# Side-chain replacements in a minibinder against a TetR-type protein

A phenylalanine in a loop is the most distinctive residue of this site on an HTH tetR-type domain-containing protein from Actinomycetota. Beyond it lies a largely helical surface that mixes hydrophobic and charged side chains, which a 90-residue minibinder meets with two helices. Every structure described here, and every gain, loss or tie, is computed rather than measured.

Target sequence: MRTLRAALELFAEYGVGATSYQMIADATGVTKGAIYHQFNTKDELIIAVAEMELATLEDALEAAEALDRRTEARELLLNLVIDHAVEHRRGANTLQFDPVVVRLLSEHKPFQHFIERLYGMLVGDEPGPDTQVRLAALTCVIGGTVSHPLVGDLDDDTLRAQLLETARRLVGLPAAVSKRRTGR

Starting binder, the first baseline: SEFERRLEEDRAFLGFHYFIFLSQFLFVVYRIARGELSEDEKDRAIDILRDARSRIQSIILRARRANEPFTADDRARITAAVLDAARKLR

Predicted structure:
């Protein structure tokens, strides 16, 4: 855990390619040999760091998959995905733009399966233009909105609430109940 | 300050372009997971994404080492890398 956090920080600062096991050893106070013992290859270390960064989303996906009702599972997952996106919107790290990570994750079967599970839960897995458009729209709305300058000054709670309202329509969930309904 | 404002604008610029790249990358991964790409198509898509990331990373690291905001040319090259990848992935 300490090794993975140090690696993440160094990857973010210098890039994956420029980060050596010696740099990680210096940052953590463990020997280079101890790090090699835990992670035989740099690729294994990089995958472990990526998995640590995705752990919250994996937990969210598992919680949603444990629910019996599909609408409830989709709503839970959507909420947790949006929470994650809003919470991490101000984070800039070089790992996100690292070409080594692109290769490793695109070829990593567990990551492929994770993405398939995530998208299938959120928009369904039926082939066709409706699913394709919904997936494209959802990624744009969540990712594009949290990173957009227009919302940069909004607090997290306001952004989360507004983004969730919009995204619910994209995944086929009903709109949130309005407080304006009188006599009910 | 003006310098801090420029760096915040760069962060927002990168966030937006990262979102575009990420959606392309995750969609490629999704198609791979579903078995929708041949081995040649998979290799080509991964190479396109890696090349785009490499171009963007070199610009980010160069600006960071110089401790300067992105120039207009830096921004144009980042945008071009993202759009080129999108065009090639079609």
């Amino acid at each position: 855990m300490r090794t993975l956090r140090a690696a993440l920080e160094l990857f973010a600062e210098y890039g994956v390619g420029a980060t050596s096991y010696q740099m990680i050893a210096d940052a953590t106070g463990v020997t280079k040999g101890a790090i090699y013992h835990q992670f035989n290859t740099k690729d294994e270390l990089i995958i472990a760091v990526a998995e640590m960064e995705l752990a919250t989303l994996e937990d969210a996906l598992e919680a949603a998959e444990a629910l019996d009702r599909r609408t409830e599972a989709r709503e839970l997952l959507l909420n947790l995905v949006i929470d994650h996106a809003v919470e991490h919107r101000r984070g800039a790290n070089t790992l996100q733009f690292d070409p080594v990570v692109v290769r490793l994750l695109s070829e990593h079967k567990p990551f492929q399966h994770f993405i398939e599970r995530l998208y299938g839960m959120l928009v369904g897995d039926e082939p066709g233009p409706d699913t394709q458009v919904r997936l494209a729209a959802l990624t744009c709305v969540i990712g594009g909105t949290v990173s957009h300058p227009l919302v940069g000054d909004l607090d997290d709670d306001t952004l989360r609430a507004q983004l969730l309202e919009t995204a619910r329509r994209l995944v086929g969930l009903p709109a949130a109940v309005s407080k304006r309904r009188t006599g009910r | 300050s003006e310098f801090e404002r420029r760096l915040e604008e760069d962060r927002a610029f990168l966030g937006f372009h990262y979102f575009i790249f990420l959606s392309q990358f995750l969609f490629v991964v999704y198609r791979i997971a579903r078995g929708e790409l041949s081995e040649d198509e998979k290799d080509r898509a991964i190479d396109i994404l890696r090349d785009a990331r490499s171009r963007i990373q070199s610009i980010i690291l160069r600006a960071r080492r110089a401790n300067e905001p992105f120039t207009a040319d830096d921004r144009a090259r980042i945008t071009a890398a993202v759009l080129d990848a999108a065009r090639k992935l079609r």

1. F19S probably makes little difference to binding. In the binder's first helix, F19 lies against target C140, G143 and G144, whereas serine reaches only G143. The ring's cover of this glycine-rich patch therefore seems to contribute little, and the baseline stays as it is.

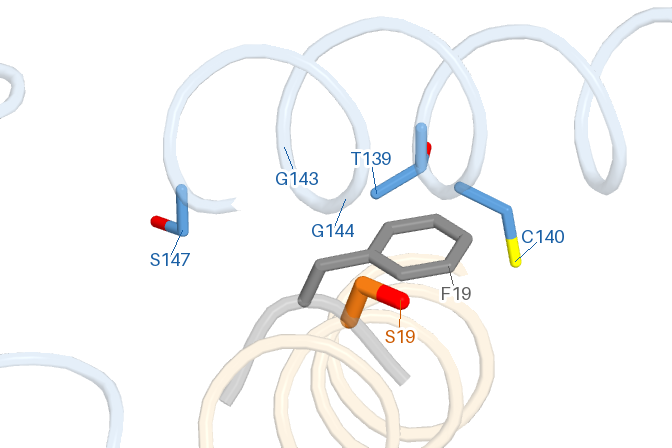
F19S, with the old side chain in gray, the new one in orange, and target T139, C140, G143, G144 and S147 in blue. The close-ups each come from a single predicted structure, whose polar contacts are dashed; some don't hold up in repeat predictions, and the text doesn't count them.

2. Carrying V29F, the binder is predicted to interact far more weakly than the baseline does. V29, also in the first helix, sits among target S106, F111, Q112 and I115. With phenylalanine there is no reliable model of the complex, plausibly because the ring is too large for this space.

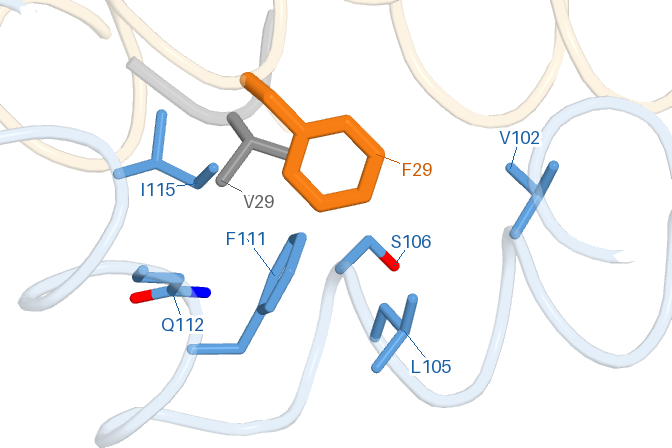
V29F among target S106, F111, Q112 and I115.

3. In the calculations, R34H looks like a large downgrade. First-helix R34 rests against target E116, and histidine keeps that contact and adds a hydrogen bond. Elsewhere, however, binder V29, Y30 and R53 lose touch with target S106, E116 and P99, respectively. These scattered losses may outweigh the new bond.

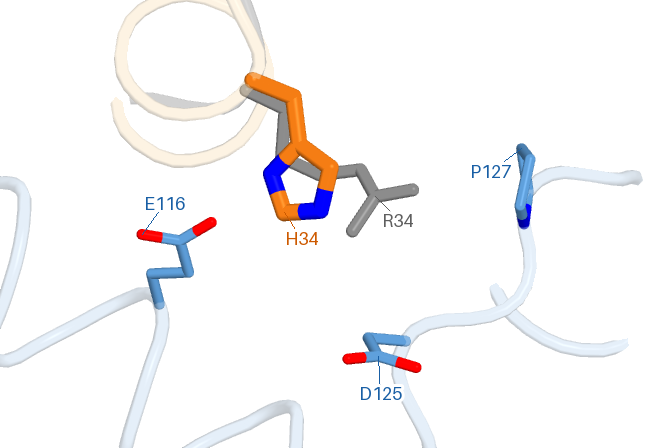
R34H beside target E116, D125 and P127.

4. Under Q57R, interaction with the target is expected to be disfavoured. Q57, in the binder's second helix, hydrogen-bonds to target D98 and lies against D98 and P99. Arginine only grazes this region, and binder S54 also loses P99. A well-placed amide appears to serve the aspartate better than a longer side chain of opposite charge.

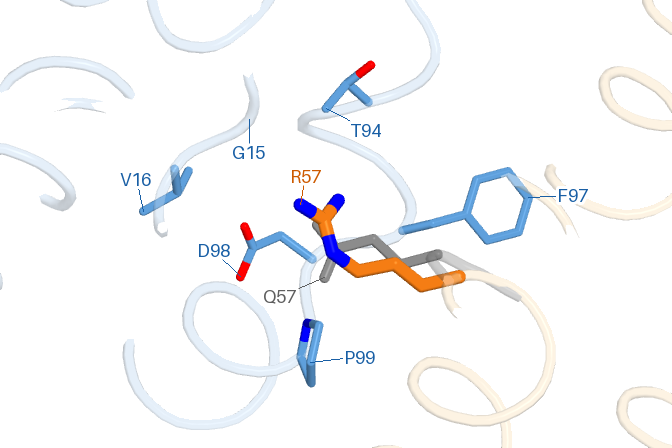
Q57R near target G15, T94, F97, D98 and P99.

5. V29A probably impairs binding severely. Alanine lacks the branches with which valine meets target S106, F111, Q112 and I115, and the binder can no longer be placed with confidence. Taken with V29F, this suggests a space that must be filled but is easily overfilled.

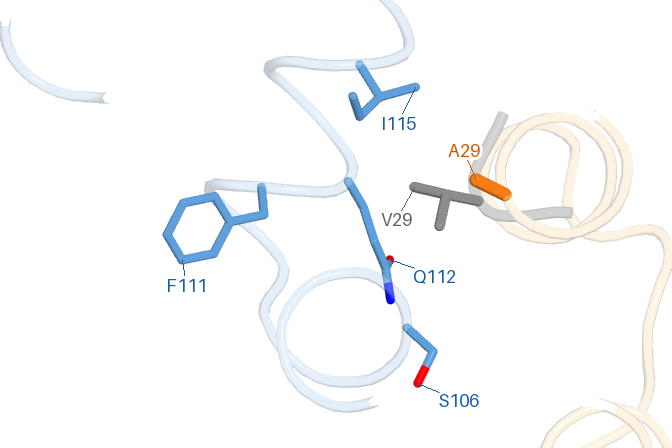
V29A with target S106, F111, Q112 and I115.

6. With F25P, the modelled interaction is far weaker than that of the baseline. Binder F25 covers target V102 and F111, while the proline variant has no dependable bound arrangement. Proline removes the aromatic surface and cannot donate a backbone hydrogen bond within the first helix, and either effect could matter.

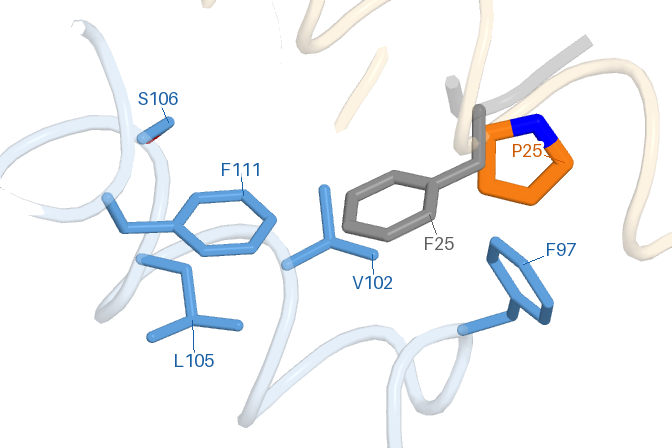
F25P facing target V102, L105, S106 and F111.

7. R50E emerges from the calculations as an upgrade. Second-helix R50 touches target V102 and R103, bringing two positive charges together. Glutamate lies against P99 and R103 and forms a salt bridge with the latter. Turning repulsion into attraction is the likely benefit, and R50E is carried forward as the new baseline.

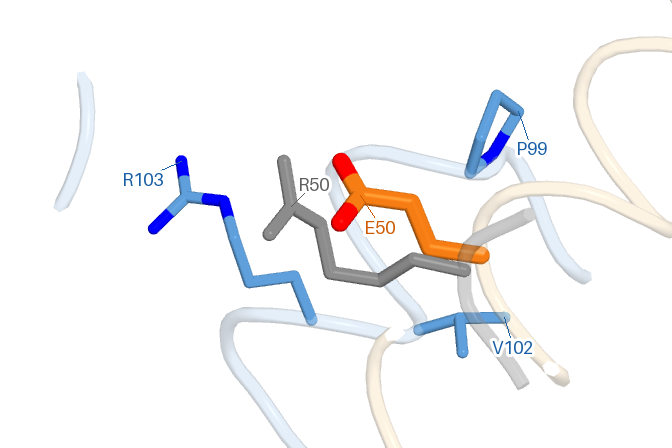
R50E beside target P99, V102 and R103.

8. Under Y30V, binding is predicted to be strongly disfavoured. From the first helix, Y30 spans target I115, E116, Y119 and L135. The valine variant yields no trustworthy complex, presumably because a short, branched side chain cannot reach across so broad a patch.

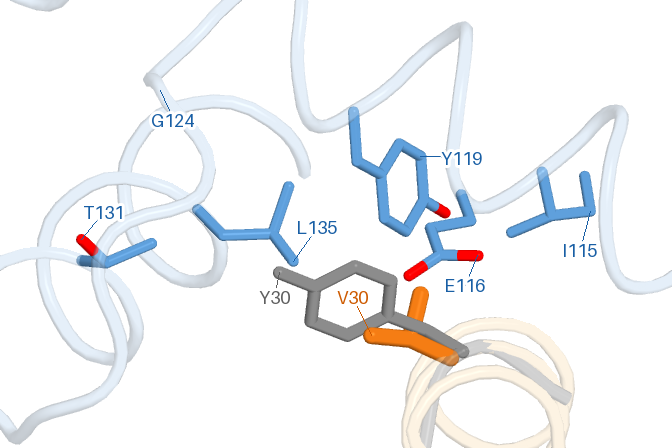
Y30V laid onto the baseline's pose, with target I115, E116, Y119 and L135.

9. R34W probably weakens binding a great deal. In this baseline, binder R34 touches target E116 and hydrogen-bonds to the backbone of D125. Tryptophan leaves the binder's position uncertain, perhaps because a rigid indole fits poorly where a flexible chain lay.

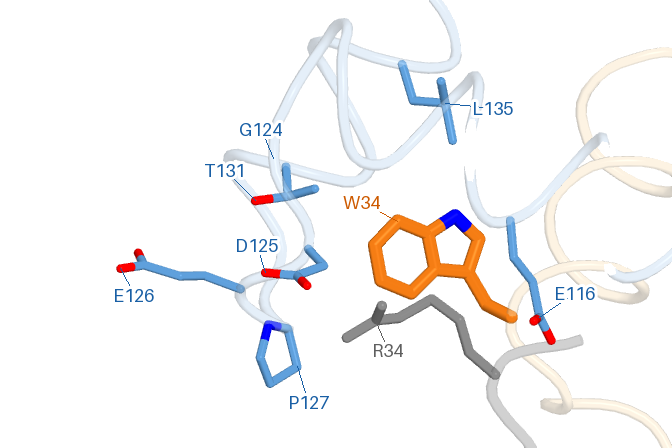
R34W near target E116, D125, P127 and L135.

10. Carrying A33K, the binder is expected to hold the target far less firmly than the baseline does. The small A33 of the first helix sits against target Q112 and E116. Lysine could in principle pair with E116, yet no convincing complex results, suggesting that room matters more than charge here.

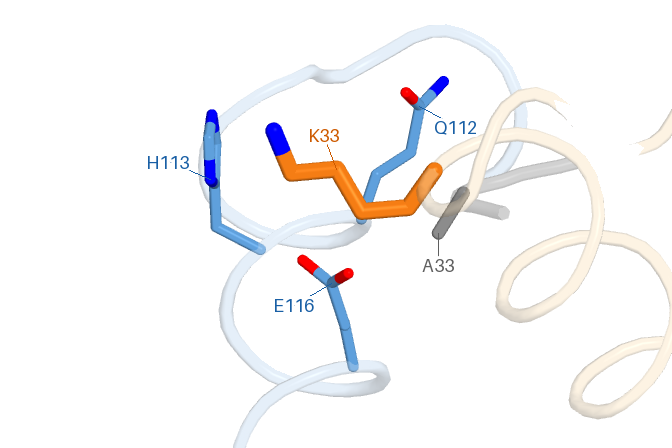
A33K opposite target Q112, H113 and E116.

11. Assessed computationally, Q57E looks like a downgrade. The hydrogen bond to target D98 disappears, and glutamate keeps no stable contact. Binder Y18, E50 and L61 also lose target Q96, P99 and Y14, respectively, although E50 gains V102 and binder R64 bonds to the E13 backbone. Exchanging a hydrogen-bond donor for a negative charge beside D98 is the likely cause.

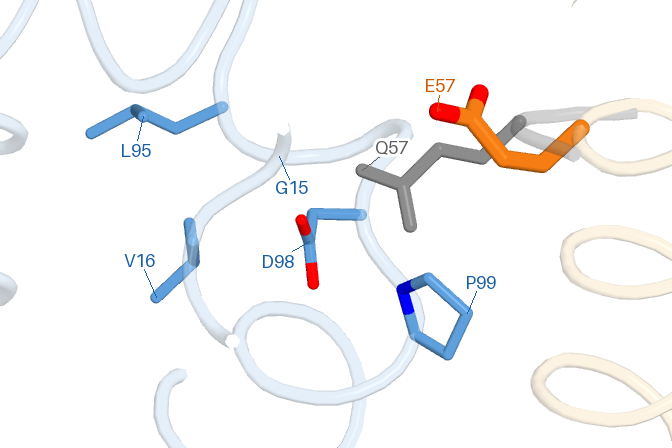
Q57E near target G15, V16, D98 and P99.

12. Under F25D, the modelled interaction is disfavoured. Aspartate merely brushes target V102, where the ring covered both V102 and F111. Binder L26 gains target Y119, but F21 loses V102, Y30 loses L135, and R53 loses its bond to the F97 backbone. A short, charged group seems ill suited to this hydrophobic patch.

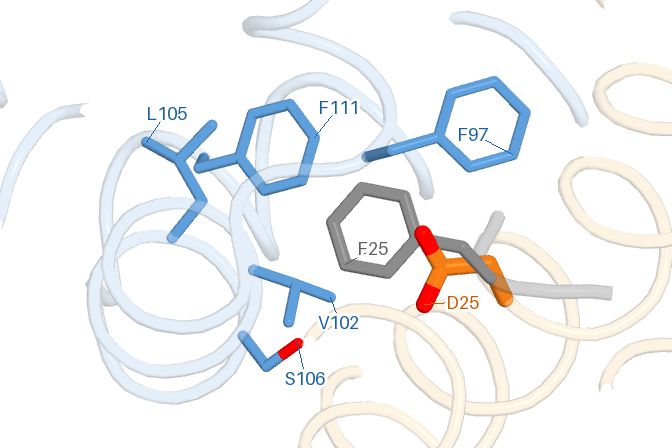
F25D facing target F97, V102 and F111.

13. Y30E probably impairs binding greatly. Tyrosine's contacts with target I115, E116, Y119 and L135 give way to a complex that cannot be modelled reliably. Since neither valine nor glutamate substitutes, the position appears to need a large aromatic surface.

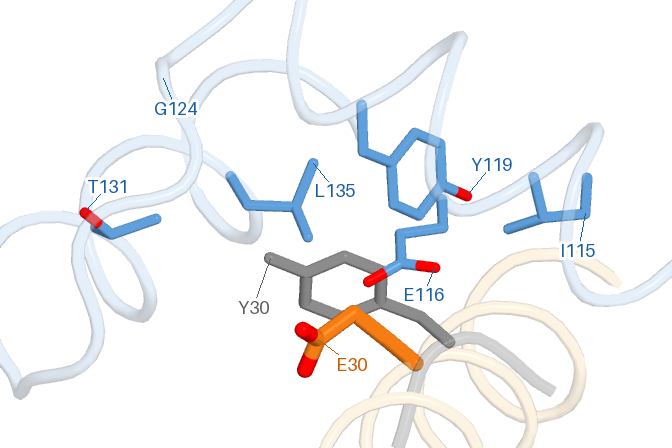
Y30E laid onto the baseline's pose, with target I115, E116, Y119 and L135.

14. With R53A, the predicted interaction is far stronger than that of the baseline. Second-helix R53 hydrogen-bonds to the backbone of target F97 and touches F97, P99 and V102. Alanine retains only the packing with F97 and P99, while binder F21 gains F97 and V29 loses S106. Removing the long side chain may let the target loop settle against the binder, although the contacts alone do not explain so large a gain. R50E/R53A becomes the baseline.

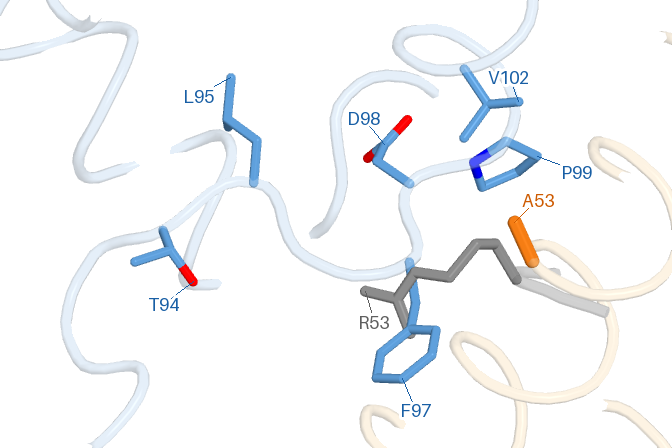
R53A beside target F97, D98, P99 and V102.

15. In the calculations, F16H looks neutral. Either ring at this first-helix position only skims target S147, so its chemistry probably matters little to the interface. The baseline keeps F16.

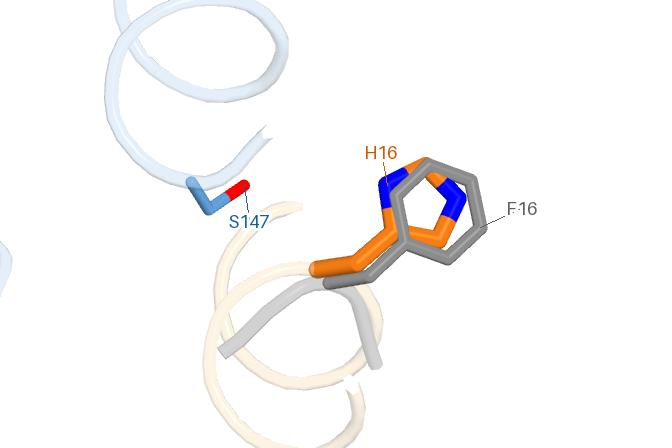
F16H near target S147.

16. Under R34N, binding is expected to be essentially unaffected. Arginine's contact with target E116 dwindles to a light touch, and the replacement is not adopted. Arginine thus seems dispensable, and the penalties for histidine and tryptophan may reflect their rings, though those variants were made on earlier baselines.

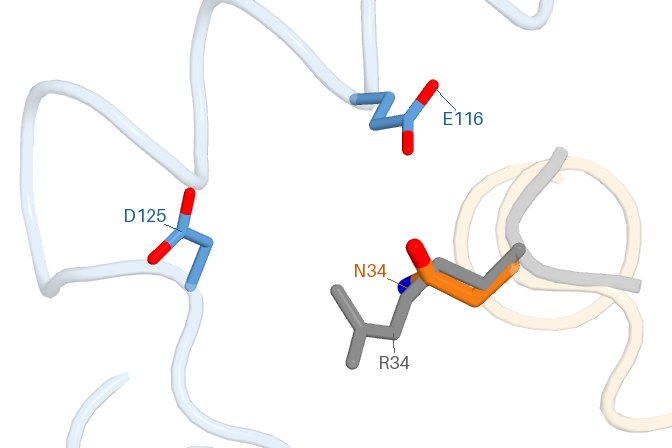
R34N beside target E116 and D125.

The best design overall is R50E/R53A, which has a confidently modelled interface and is predicted to bind far better than the starting binder.

Final sequence: SEFERRLEEDRAFLGFHYFIFLSQFLFVVYRIARGELSEDEKDRAIDILEDAASRIQSIILRARRANEPFTADDRARITAAVLDAARKLR

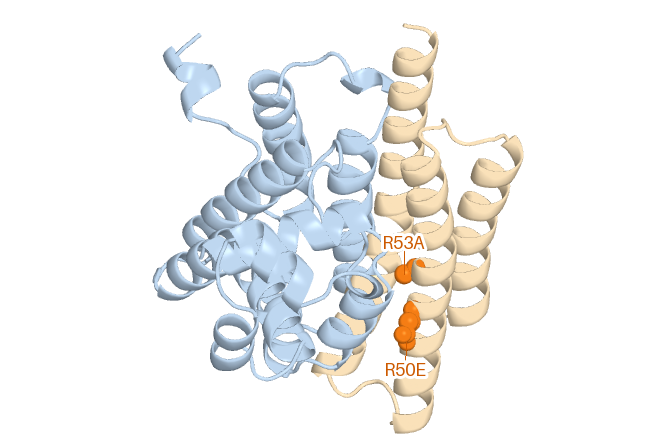
The whole final complex, with the target in pale blue, the binder in pale orange, and the E50 and A53 side chains as orange spheres.

The predictions favour a first helix that fits closely against the target's hydrophobic surface. It carries an aromatic F25 over target V102 and F111, a medium-sized V29 among F111, Q112 and I115, a broad Y30 against Y119 and L135, and a small A33 beside Q112 and E116. On the second helix, they favour an acidic residue at position 50 facing target R103, a small one at 53 against F97 and P99, and a neutral amide at 57 to bond with D98.

Binder positions 16, 19 and 34 appear less demanding, accepting histidine, serine and asparagine, respectively. The predicted liabilities are proline or an acid at 25, a much larger or smaller residue at 29, loss of the ring at 30, a long side chain at 33, a ring at 34, arginine at 50 or 53, and either charge at 57.